Interviewer: An arginine on a helix of our target, an XRE family transcriptional regulator, meets two tyrosines and an aspartate from the starting nanobody. Numbering is sequential along each chain.

Target: MTEQMIVDVAKMFKKRVKDGLFDRDMTQRDLANAVGVTEAVLSLAINTYAINKQSREVRAKVRQLLDIQDI

Starting nanobody: AVQLQASGGGFVQPGGSLRLSCAASGFTDSIKTIGWFRQAPGKEREFVSYIRLKVGATYYEDSVKGRFTISRDNSKNTVYLQMNSLRAEDTATYYCAASERPGNSDREEEYKYWGQGTQVTVSS

Predicted complex (target, then binder):
């Protein structure tokens, strides 16, 4: 995966999370609480699309909570 | 007009339980969040808990986490605050409030509509 493809996936995921929160009347803090992590840990997973294990696990929970299954 | 009725307060010994109710009418589509606040004599009103009505997401002030549970009736017009393991410092007038926006809902200025308070007294 090229660096540009990673940036593009990260932007798309971030937008899907923002849209999912809006549709549910939730804030990012609500999401962090629902996942069981701090807002900083959540932001690392969503906004920077970090590839470490914790961030991948956080994104998996976010996908499940916000029904993001196609990216 | 949105109207909120808080009830269920009372006198209880430490370690006891109470369930507060917040009955809501006159709204539904515009109200996103119901929150509970409390005010002890001589203190500023403080946040206790909120629930996002659409999906049921909840949030708690640290001192009540694990002891208090906010929930809603599936018939949808009543929000509850179940208070377990009550302590003397939980003594306060409890207010429920409604907000039309999902913002910093641990801040009282985010809430447009307020119910009358219900007294909770925890004493031996």
């Amino acid at each position: 995966m090229t660096e540009q493809m990673i940036v593009d996936v990260a932007k798309m995921f971030k937008k899907r999370v923002k849209d999912g929160l809006f549709d549910r009347d939730m804030t990012q803090r609500d999401l962090a609480n629902a996942v069981g992590v701090t807002e900083a840990v959540l932001s690392l997973a969503i906004n920077t699309y970090a590839i470490n294990k914790q961030s991948r696990e956080v994104r998996a929970k976010v996908r499940q909570l916000l029904d993001i299954q196609d990216i | 007009a949105v109207q909120l009725q808080a009830s269920g307060g009372g006198f209880v010994q430490p370690g006891g339980s109470l369930r507060l109710s917040c009955a809501a009418s006159g709204f539904t589509d515009s109200i996103k969040t119901i929150g509970w606040f409390r005010q002890a004599p001589g203190k500023e009103r403080e946040f206790v808990s909120y629930i996002r009505l659409k999906v049921g997401a909840t949030y708690y002030e640290d001192s009540v986490k694990g002891r208090f549970t906010i929930s809603r009736d599936n018939s949808k017009n009543t929000v509850y605050l179940q208070m377990n393991s009550l302590r003397a410092e939980d003594t306060a007038t409890y207010y429920c409030a409604a907000s039309e926006r999902p913002g910093n809902s641990d801040r009282e200025e985010e809430y447009k509509y307020w119910g009358q308070g219900t007294q909770v007294t925890v004493s031996s």

Designer: Every structure and binding outcome here comes from a computed prediction, and none is measured.

Interviewer: Does Y59T, in the nanobody's CDR2, weaken or strengthen predicted binding?

Designer: It weakens it greatly. The tyrosine lies against R29 and N33 on the target helix, and with threonine no reliable bound arrangement emerges. The shorter side chain probably cannot cover that surface.

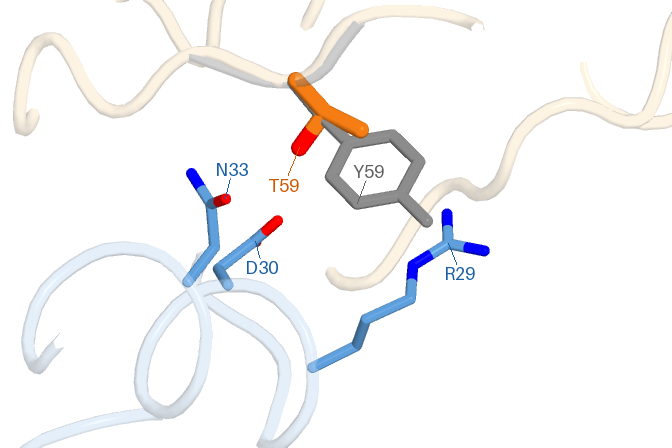
Y59T overlaid on the earlier pose, with the old side chain gray, the new one orange and target R29, D30 and N33 blue. The close-ups each come from a single predicted structure, whose polar contacts are dashed; some don't hold up in repeat predictions, and the text doesn't count them.

Interviewer: Would P102R, in CDR3, be expected to raise or lower binding?

Designer: Raise it, most likely, so it carries forward. Proline only rests against target D25, whereas arginine adds a salt bridge to it and reaches target F22. Pairing the charges plausibly helps, though other contacts shift too. Binder R52 gains a hydrogen bond to the target's D25 backbone and loses its packing against D30, while binder A57 meets target M26 and binder N104 hydrogen-bonds to target T27.

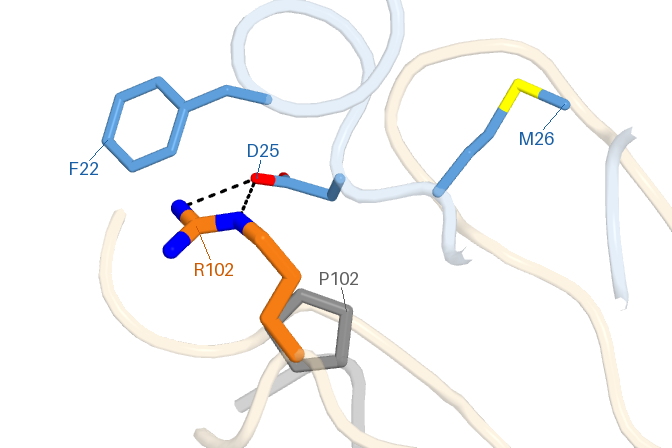
P102R with target F22, D25 and M26.

Interviewer: With D106Q in CDR3, would you expect a stronger or weaker binder?

Designer: Much weaker, as modelled. The aspartate forms a salt bridge with target R29, and the glutamine variant cannot be placed with confidence. The negative charge seems to matter.

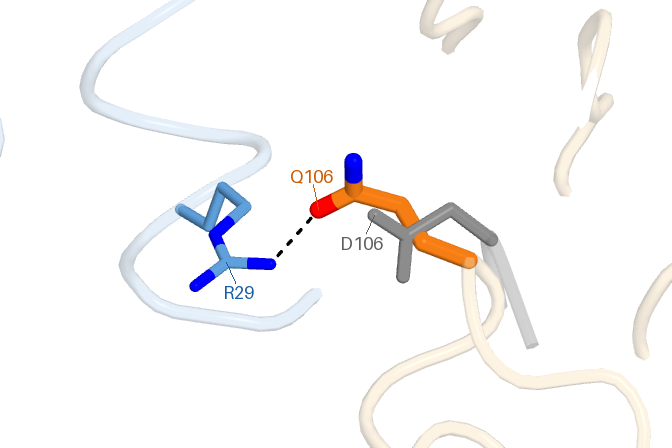
D106Q with target R29.

Interviewer: Does N104D, also in CDR3, outperform the best design so far?

Designer: No, predicted binding is on par, so N104 stays. Aspartate keeps the hydrogen bond to target T27 and the contact with R29, adding packing against the first and a salt bridge to the second. Those additions bring no clear benefit.

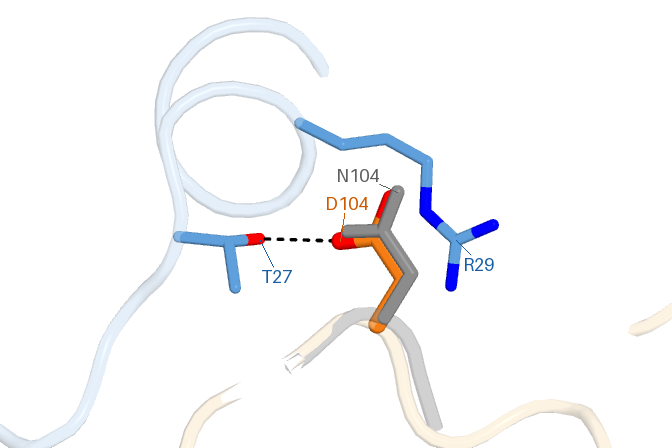
N104D with target T27 and R29.

Interviewer: What's the predicted effect of K54R in CDR2?

Designer: Neutral, and K54 stays. Either side chain hydrogen-bonds to the target's D23 backbone and touches R24. Arginine trades packing against target D23 for a salt bridge with D25, apparently an even exchange.

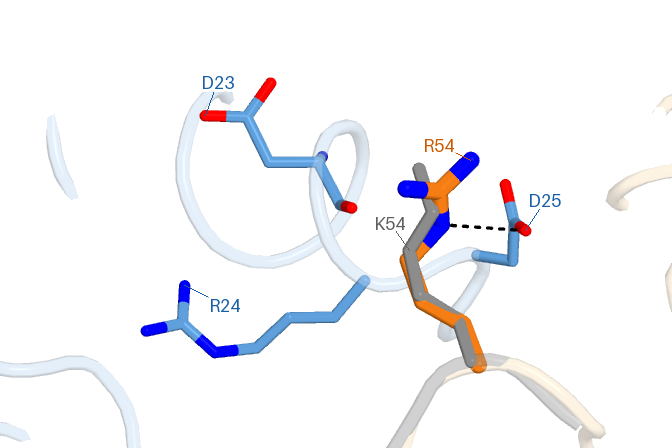
K54R with target D23, R24 and D25.

Interviewer: Can the N104G variant out-bind the best design so far?

Designer: No, it is predicted to fall far short, with no convincing placement on the target. Glycine removes the side chain that hydrogen-bonds to target T27 and leans on R29, and it may also loosen CDR3.

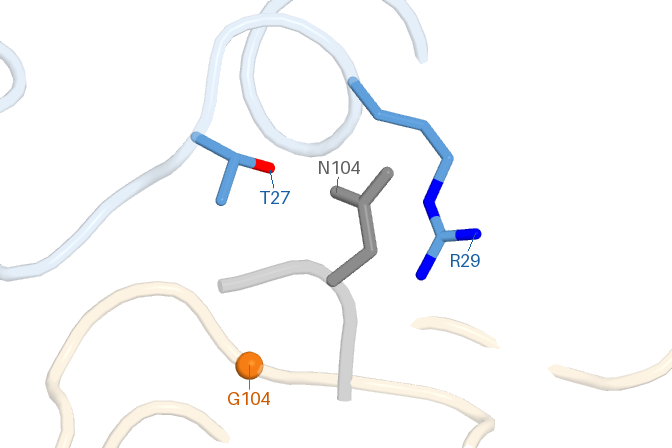
N104G overlaid on the earlier pose, with target T27 and R29.

Interviewer: Does K32R, in CDR1, weaken or strengthen modelled binding?

Designer: It strengthens it, and joins P102R in the best design so far. Both lysine and arginine press against target D25 and form a salt bridge with it, so the contacts don't explain the gain. Arginine's broader charged group may fit the carboxylate better.

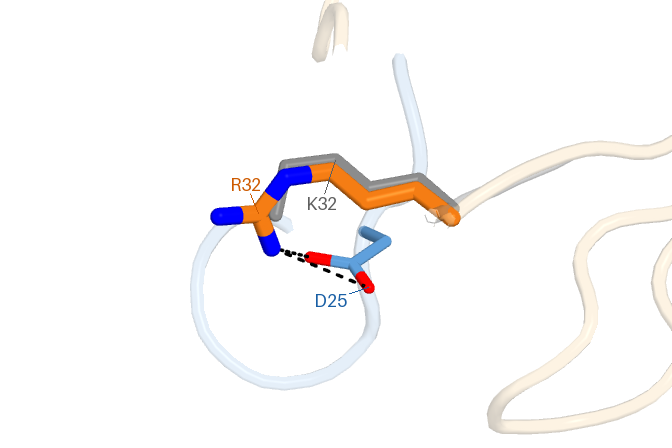
K32R with target D25.

Interviewer: Would G103Y, in CDR3, be expected to raise or lower binding?

Designer: Lower it, most likely by a lot. Glycine only grazes target T27. Tyrosine settles against it, and binder K54 and R102 gain some packing. However, binder R102 loses its salt bridge to target D25, and binder Y50 and N104 lose their hydrogen bonds to target R29 and T27, respectively. The ring's bulk probably displaces these polar partners.

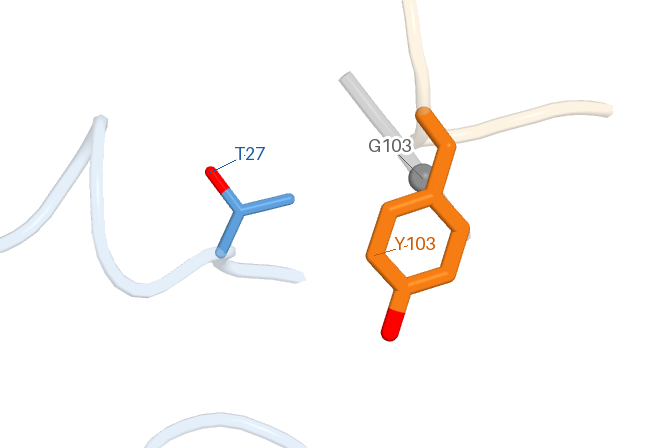
G103Y with target T27.

Interviewer: Would you call the R52S variant, altered in CDR2, a stronger or weaker binder?

Designer: Far weaker, by prediction. The arginine links two parts of the target, hydrogen-bonding to the D25 backbone and pairing with D30. Serine has neither its reach nor its charge, which may be why no dependable complex appears.

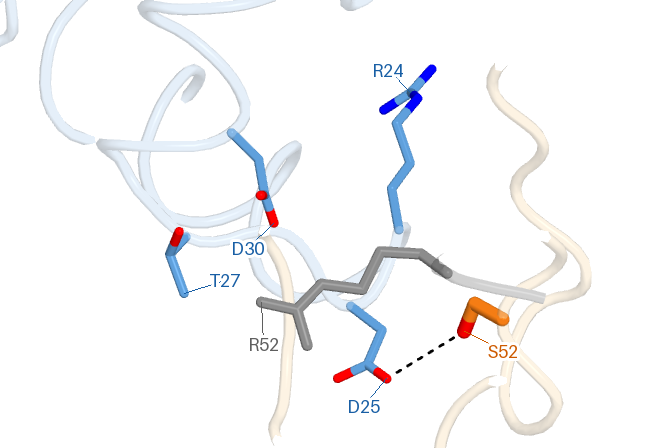
R52S with target R24, D25, T27 and D30.

Interviewer: Does R52H outperform the best design so far?

Designer: No, it underperforms badly in the prediction, and its placement is uncertain. Histidine is larger than serine but still shorter than arginine and mostly uncharged, so it probably cannot bridge target D25 and D30 either.

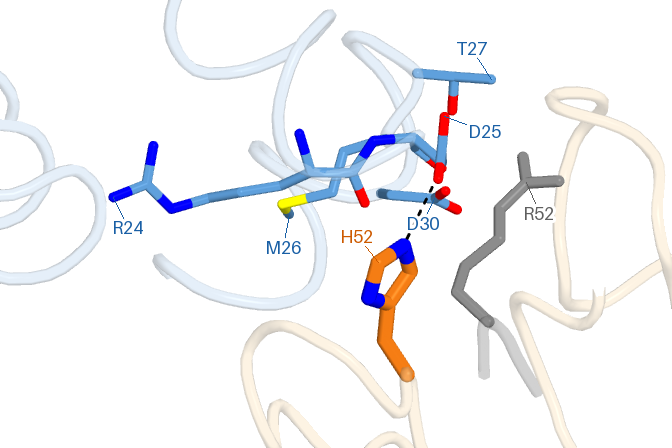
R52H with target R24, D25, M26, T27 and D30.

Interviewer: What's the computed effect of N104E?

Designer: Negative, and strongly so. Asparagine fits against target T27 and R29, while glutamate leaves no trustworthy binding mode. Since aspartate is tolerated and glycine is not, side-chain length seems more important here than charge.

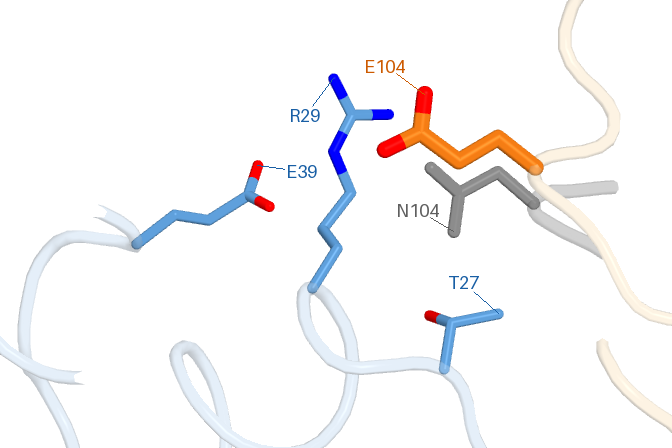
N104E with target T27, R29 and E39.

Interviewer: Can a variant with A57G in CDR2 out-bind the best design so far?

Designer: No, its predicted binding falls far short. Alanine's methyl group touches target M26, and without it the nanobody has no well-defined position. Lost hydrophobic contact or a more flexible backbone could be responsible.

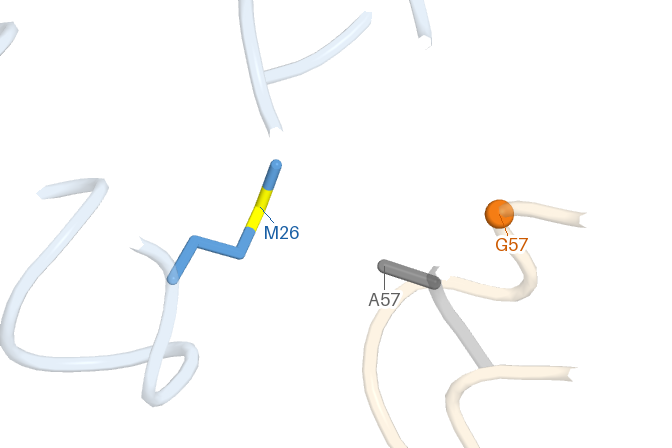
A57G with target M26.

Interviewer: Does Y59E weaken or strengthen predicted binding?

Designer: It weakens it sharply. Glutamate still touches target R29 and adds a salt bridge, but loses target N33 and sits near the negative D30. Binder Y50 loses its hydrogen bond to target R29 and binder N104 its packing against T27, although binder R52 gains packing against D30. Repulsion and the missing ring probably outweigh the new charge pair.

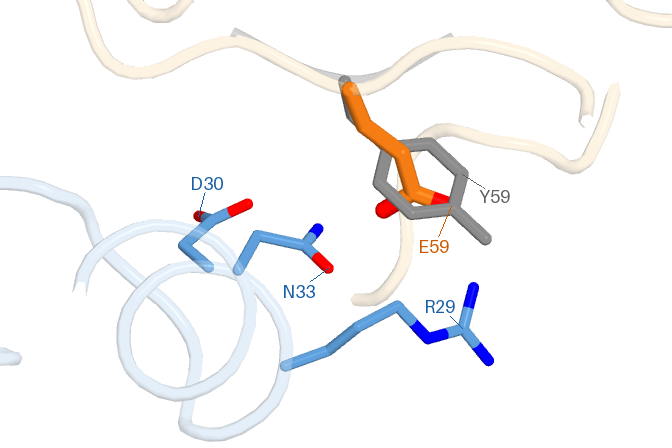
Y59E with target R29, D30 and N33.

Interviewer: Would R102W be expected to raise or lower binding?

Designer: Lower it, most likely. Tryptophan lies against target F22 and D25 and hydrogen-bonds to the M26 backbone. It gives up arginine's salt bridge with D25 and hydrogen bond to the F22 backbone. Proline also trails arginine, suggesting that this spot favors positive charge.

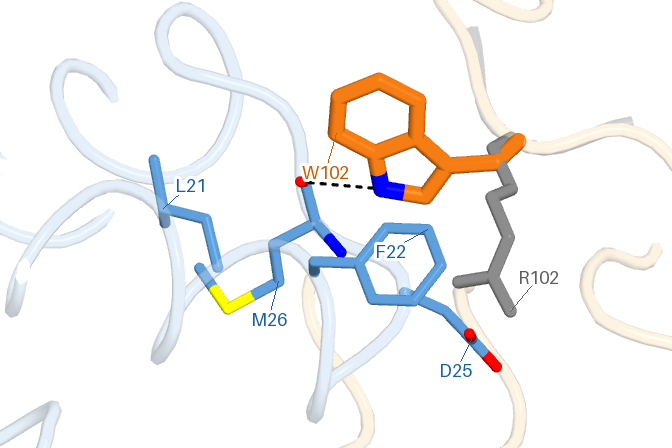
R102W with target L21, F22, D25 and M26.

Interviewer: With R107T in CDR3, would you expect a stronger or weaker binder?

Designer: Stronger, as computed, and it is kept. Neither residue makes a consistent contact with the target, so the contacts leave this gain unexplained.

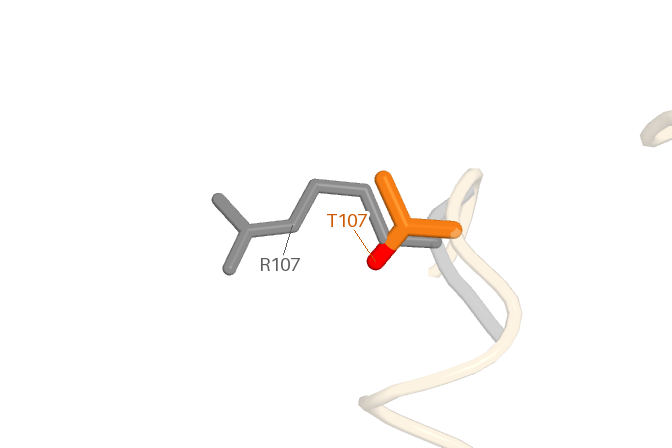
R107T, with no target residue near enough to draw.

Interviewer: Does Y50R, in CDR2, outperform the best design so far?

Designer: No, it is predicted to do far worse, with no credible fit to the target. The tyrosine hydrogen-bonds to target R29 and D30 and rests against the latter. Arginine might suit D30, but it loses the ring and could repel R29.

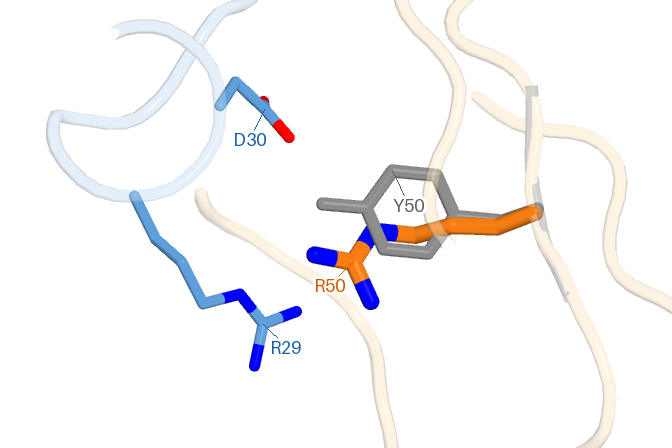
Y50R overlaid on the earlier pose, with target R29 and D30.

Interviewer: What's the modelled effect of Y59R?

Designer: Negative, by a wide margin. The ring lying against target R29 gives way to a like charge, and the bound arrangement becomes uncertain. Threonine and glutamate also fare poorly, so the common problem is probably losing tyrosine's flat surface.

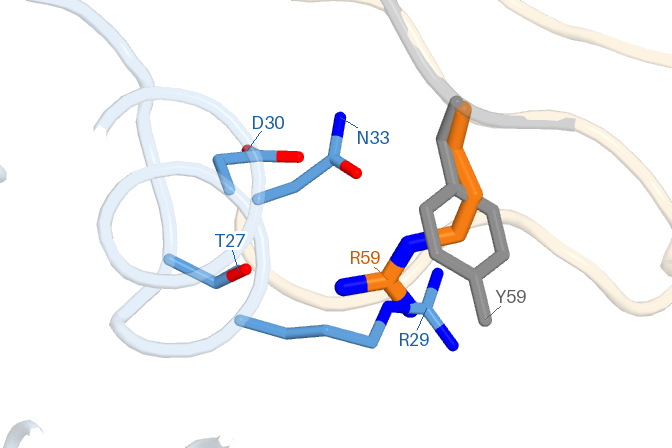
Y59R overlaid on the earlier pose, with target T27, R29, D30 and N33.

Interviewer: Which variant ranks best overall?

Designer: The one combining K32R, P102R and R107T. Its predicted binding is far better than the starting nanobody's, with moderate confidence in the interface.

Its sequence: AVQLQASGGGFVQPGGSLRLSCAASGFTDSIRTIGWFRQAPGKEREFVSYIRLKVGATYYEDSVKGRFTISRDNSKNTVYLQMNSLRAEDTATYYCAASERRGNSDTEEEYKYWGQGTQVTVSS

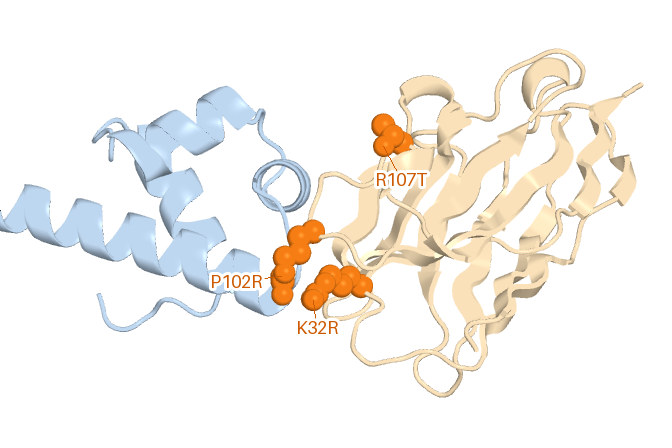
The final complex, with the target pale blue, the binder pale orange and the side chains from K32R, P102R and R107T as orange spheres.

Interviewer: What does this target want from a binder?

Designer: The predictions favor arginines facing its aspartates: binder positions 32 and 102 at target D25, and 52 at target D30. Around target R29, they favor a binder with tyrosines at 50 and 59, aspartate at 106, and asparagine or aspartate at 104, which also hydrogen-bonds to target T27. Binder A57 and V55 supply nonpolar contact with target M26, though V55 is never varied. Position 54 accepts lysine or arginine, and 107 prefers threonine to arginine for no evident reason.

They disfavor a bulky ring at 103, glycine at 57 or 104, glutamate at 104, shorter residues at 52, and trading either tyrosine for a charge. With target R29 and D30 side by side, a charge that attracts one risks repelling the other.